# Substitutions in a minibinder against an ABC transporter substrate-binding protein

The target is an ABC transporter substrate-binding protein from Comamonadaceae.

Target sequence: MTAHQPSKRQWIKGAAATVGTLAVAPQLWAQGSSAAPVRIGYAIARTGPWAAGAQVSQEPNYLLWAEQVNAAGDLSVKGTKRPIELIGYDDRSETETCVRTYEKLMGSDKVDLILPPWGSGANFAIAPLANRFGYPLLAPTALSRKLIDM

Starting binder sequence: SLEDYRQIIKLTRKSLQIIEKLLIGPDESVKKEYKDALKEMKKFDKEVAKELGEDKYIEKLEKLYKDLIENIDNYFNFYKN

All structures and changes in binding described here come from computational assessment of predicted interfaces, not from measurement.

## Helix 1 and the binder's C-terminal end

E20T, in binder helix 1, is computed to be neutral relative to the starting design, which serves as the initial reference. The glutamate hydrogen-bonds to target W65 and lies against target L75. The shorter threonine gives up L75 but keeps the hydrogen bond, which may be why the change is tolerated. E20 is retained.

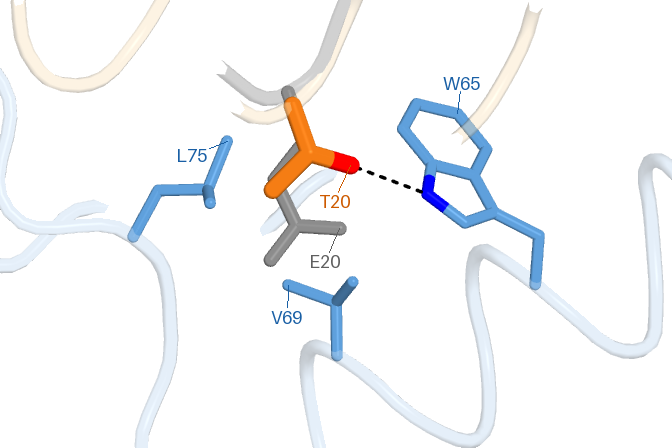
E20T with target W65, V69 and L75; in the close-ups, the old side chain is gray, the new one orange and the target's residues blue. Dashes in these pictures mark polar contacts in a single prediction; the text goes by what most predictions agree on, which may be fewer bonds.

Near the start of the same helix, D4S makes no appreciable difference to predicted binding. Aspartate and serine both rest against target L147, a nonpolar neighbor that offers no partner for a side-chain charge. The reference is unchanged.

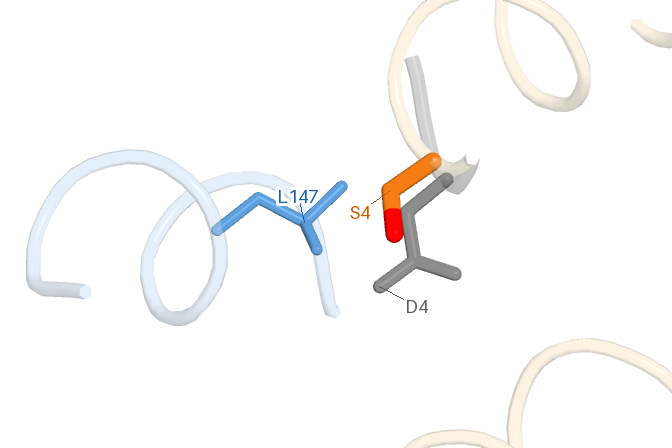
D4S with target L147.

F78K, toward the end of helix 3, is computed to be favorable. The phenylalanine has no consistent target contact, while the lysine just grazes target F133, G134 and Y135. Elsewhere, binder I19 gains contact with target L113. A flexible, charged side chain may suit this peripheral site better than an unpaired aromatic ring, although such light contacts do not fully explain the gain. This variant becomes the reference.

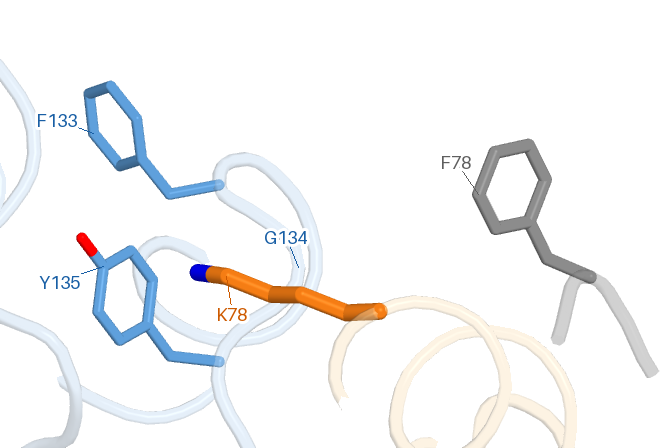
F78K with target F133, G134 and Y135, with the old binder superimposed on the new pose.

The helix 1 substitution I8F is computed to be unfavorable. Isoleucine sits against target W118, and phenylalanine keeps that contact while also reaching target S57 and T141. However, binder Y5 loses target G53 and W118, and binder L11 loses target P140. The larger ring appears to make its contacts at its neighbors' expense, so I8 stays.

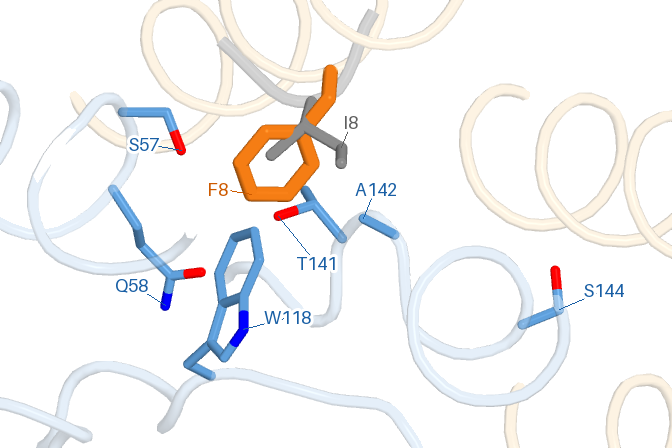
I8F with target S57, Q58, W118, T141, A142 and S144.

A variant combining I19T in helix 1 with the reversion K78F is computed to be unfavorable. I19 fits against target W65, L113 and L138, which the smaller, more polar threonine only brushes. F78 again lacks a consistent partner, and binder D4 and T12 lose target L147 and Q58, respectively. Poorer hydrophobic packing at position 19 is a plausible cost, but the variant also undoes an earlier gain, so the causes cannot be separated. Neither substitution is kept.

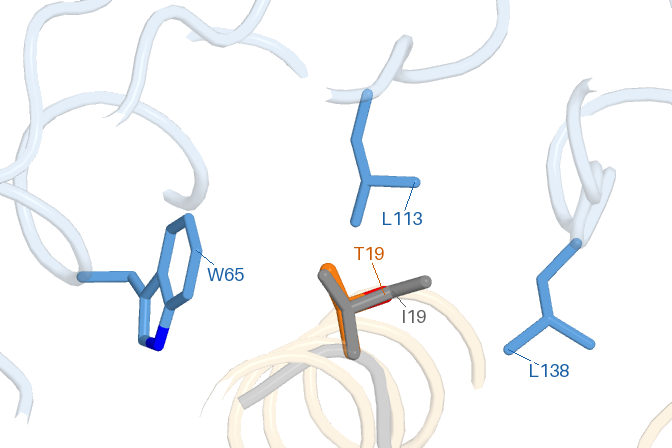
I19T with target W65, L113 and L138.

## Helices 2 and 3 at the P136 loop and F124 helix

For Y34W, in helix 2, the computed effect is favorable. Tyrosine contacts target P136 and L138 and hydrogen-bonds to the backbone of target L137. Tryptophan gives up that bond and lies against the whole P136–L138 stretch, where its broader ring may suit the nonpolar side chains. Binder L68 also gains target A127, while binder I19 loses target L138 and binder Y65 loses a hydrogen bond to the target A139 backbone. W34 joins K78 in the reference.

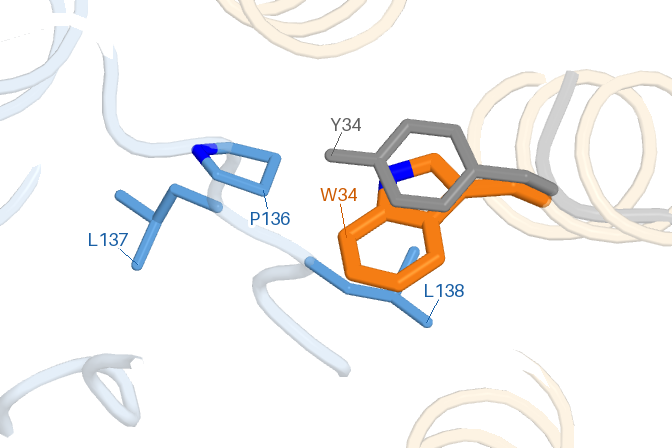
Y34W with target P136, L137 and L138.

Together, L64F and N71A in helix 3 are computed to be favorable. F64 keeps the leucine's contacts with target F124 and A142 and extends to target N123 and A127. A71 stays against target N131 but cannot make the asparagine's hydrogen bond to the target A127 backbone. Nearby, binder Y57 and D67 gain target F124 and A127, respectively, although some helix 2 contacts are lost. Fuller aromatic packing around F124 could explain the gain, but this variant isolates neither substitution. Both are carried forward.

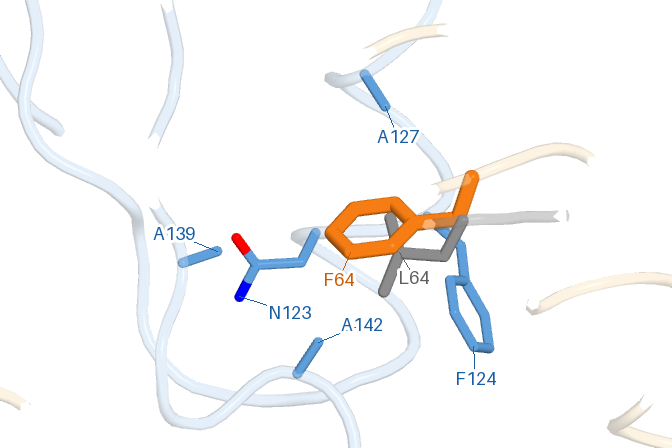
L64F with target N123, F124, A127, A139 and A142.

## The W65 patch and the surfaces around F124 and L143

The pairing of L16Y in helix 1 with D67A in helix 3 is computed to be strongly unfavorable. L16 nestles among target N61, Y62, W65 and L115, whereas tyrosine reaches only N61 and W65. D67 contacts target A127, P128 and N131 and hydrogen-bonds to N131; alanine retains only A127. Binder S15 and I18 also stop packing against target L138, though S15 gains a hydrogen bond to its backbone. Separate parts of the interface are disturbed, either of which could contribute, and the reference stands.

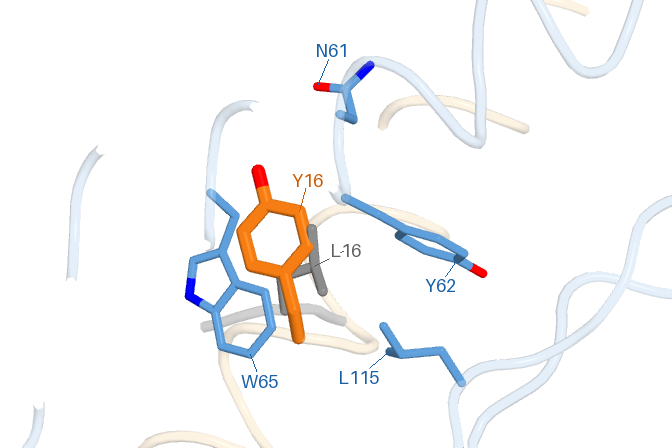
L16Y with target N61, Y62, W65 and L115.

K60R, in helix 3, is computed to be neutral. Both side chains are long and positively charged, and both lie against target F124. The guanidinium group finds no additional partner, and K60 is retained.

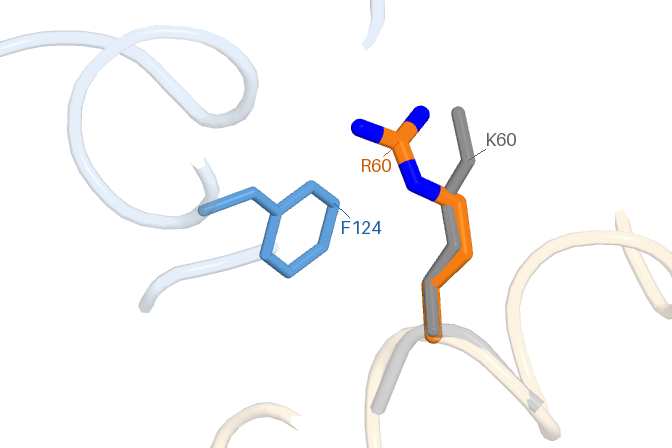
K60R with target F124.

When L23M in helix 1 is combined with L61W in helix 3, the computed result is unfavorable. M23 keeps the leucine's contacts with target V38, L75 and L113 and adds V77, but adjacent binder I24 loses L75. W61 stays on target F124 and exchanges nonpolar L143 for polar S120, while binder Y57 loses F124. Either larger side chain may be displacing a neighbor. Both leucines remain.

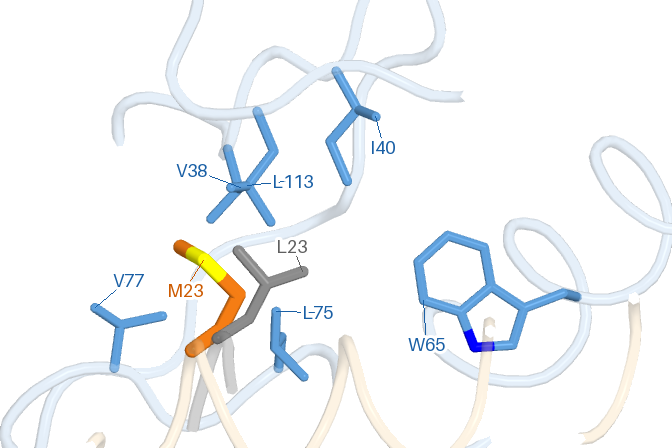
L23M with target V38, I40, W65, L75, V77 and L113.

In helix 2, A49S leaves predicted binding essentially unchanged. Alanine only skims target L143, and serine has no persistent contact, so little seems to be at stake at this position. The substitution is not adopted.

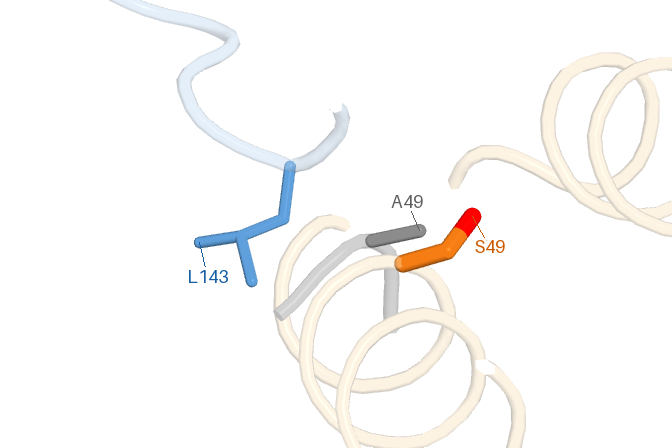
A49S with target L143.

On its own, L16Y is computed to be unfavorable. Of the leucine's target partners N61, Y62, W65 and L115, tyrosine keeps only W65, and binder R13 loses its hydrogen bond to N61. Both tyrosine variants lose Y62 and L115, suggesting that this site accommodates a branched aliphatic group better than a long, rigid ring. The larger penalty in the earlier pair implies an added cost from D67A, at least alongside Y16. L16 is kept.

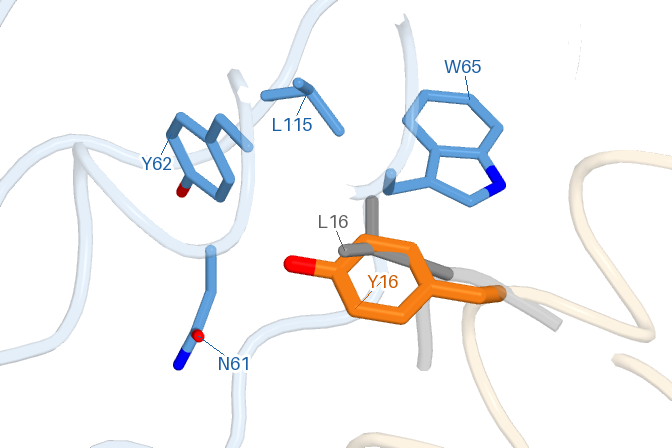
L16Y with target N61, Y62, W65 and L115.

## Helix ends and interface margins

S1G, at the binder's N terminus, together with the reversion A71N is computed to be neutral. Glycine loses the serine's faint contact with target K146. N71 keeps target N131, adds P136 and hydrogen-bonds to the Y135 backbone, but binder D67 loses target A127, P128 and its hydrogen bond to N131. These changes may offset one another. Since restoring asparagine has no evident cost here, L64F is the likelier source of the earlier joint gain. The reference keeps S1 and A71.

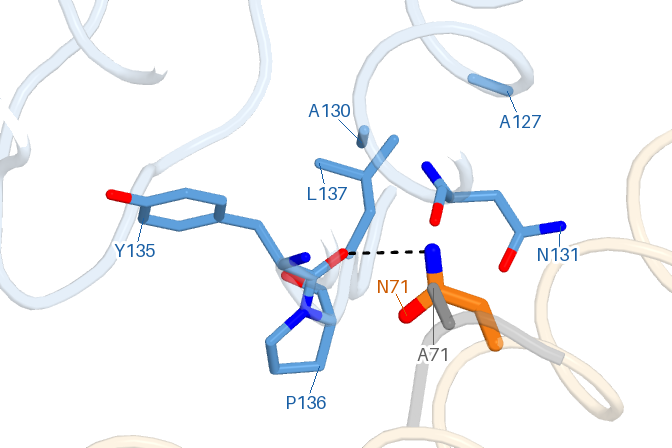
A71N with target A127, A130, N131, Y135, P136 and L137.

Shortening adjacent helix 1 residues with L22A and L23V is computed to be unfavorable. A22 loses the leucine's marginal contacts with target L113 and P136. V23 still meets target V38 and L75 but no longer reaches L113, and binder I19 loses target W65. Binder Y75 picks up L113, apparently without making up the difference. The pair probably leaves this hydrophobic patch underfilled, and neither change is kept.

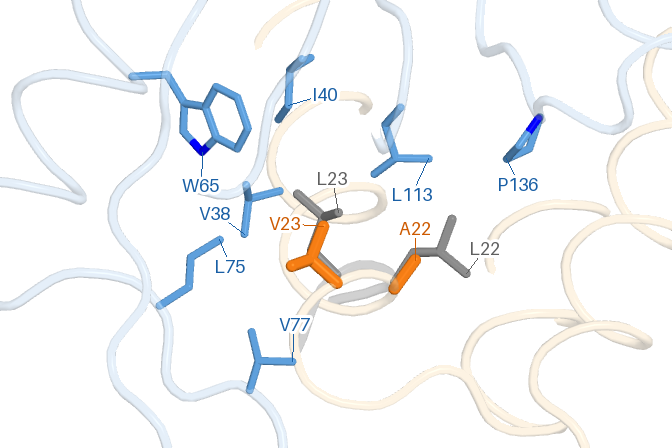
L23V and L22A with target V38, I40, W65, L75, V77, L113 and P136.

The computed effect of E51W, in helix 2, is neutral. The glutamate forms a salt bridge with target R145, while tryptophan finds no lasting contact, and binder L52 also loses R145. The contacts alone do not explain this tolerance, although solvent-exposed salt bridges often contribute little. E51 stays.

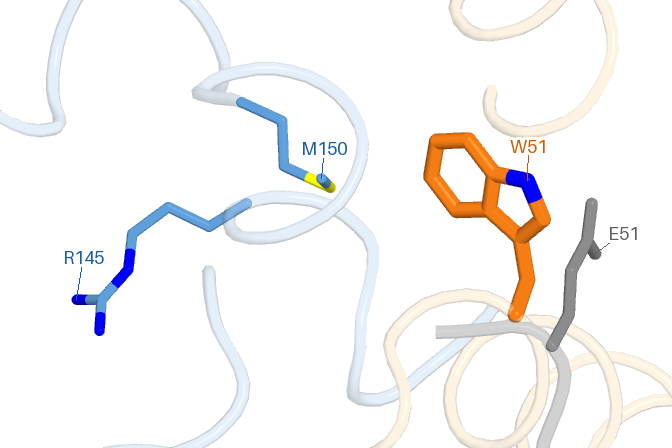
E51W with target R145 and M150.

Reverting position 34 with W34Y is computed to be neutral. Tyrosine covers target P136, L137 and L138, as tryptophan does, and restores the hydrogen bond to the L137 backbone. Contacts are both gained and lost elsewhere. The earlier advantage of tryptophan therefore does not recur in a background containing F64 and A71, suggesting that either ring can serve. W34 remains in the reference.

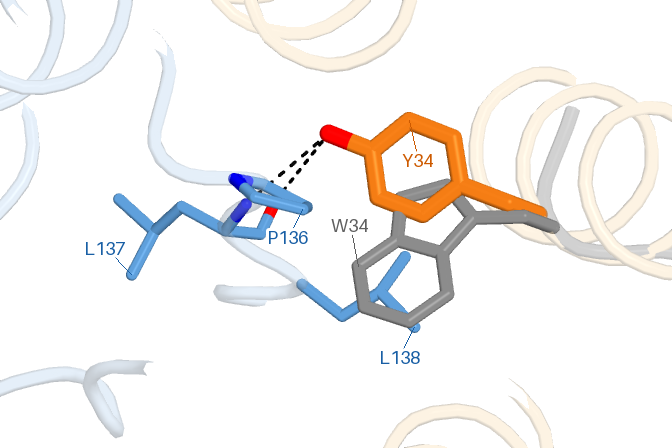
W34Y with target P136, L137 and L138.

With K63M, in helix 3, predicted binding is about the same. Lysine makes only glancing contact with target P128, and methionine has no regular partner. The added hydrophobicity seems to go unused, and K63 is retained.

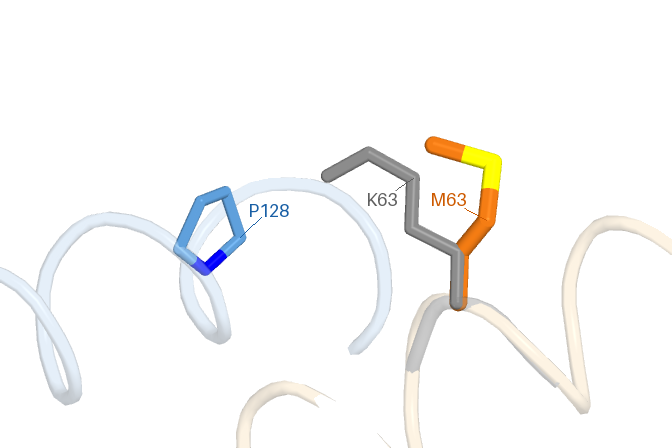
K63M with target P128.

## The V38 and F124 patches

A variant carrying L23M and L61M is computed to be unfavorable. M23 contacts target L75 and L113 but this time misses V38. M61 loses target L143 and only brushes F124, and binder L68 loses target A127. Flexible methionine may fill these sites less snugly than branched leucine. Every variant altering L23 or L61 is predicted to bind less well, but neither position is changed alone, so their individual contributions remain unresolved. The reference is unchanged.

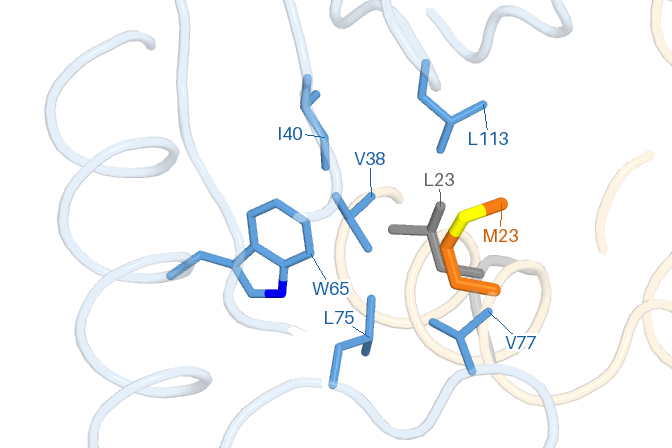
L23M with target V38, I40, W65, L75, V77 and L113.

## The resulting interface

The best design overall carries Y34W, L64F, N71A and F78K. It is computed to be much more favorable than the starting design, and its interface is predicted with confidence.

Final binder sequence: SLEDYRQIIKLTRKSLQIIEKLLIGPDESVKKEWKDALKEMKKFDKEVAKELGEDKYIEKLEKFYKDLIEAIDNYFNKYKN

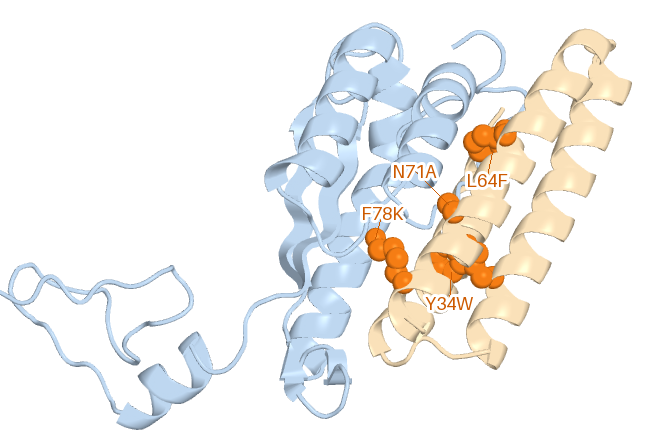
The whole final complex, with the target in pale blue, the binder in pale orange and side chains that differ from the start as orange spheres.

The predictions favor a largely hydrophobic interface with closely fitted side chains. On binder helix 1, they favor isoleucine at position 8 against target W118 and leucine at position 16 among target N61, Y62, W65 and L115. With less certainty, since the evidence comes from paired substitutions, they favor I19 against target W65 and L23 against target V38, L75 and L113.

On helix 2, tryptophan or tyrosine at position 34 suits the target's P136–L138 loop. On helix 3, the predictions favor L61 and F64 around target F124 and probably D67 near target N131, again on the basis of paired changes. Lysine is preferred to phenylalanine at peripheral position 78, while binder positions 4, 20, 49, 51, 60 and 63 tolerate the alternatives tried without benefit.

The clearest changes to avoid are the aromatic replacements I8F and L16Y. The predictions also argue against trimming the aliphatic cluster at positions 19, 22 and 23, and against replacing L23 and L61 together. On this target, a larger side chain appears useful only where it adds packing without dislodging its neighbors.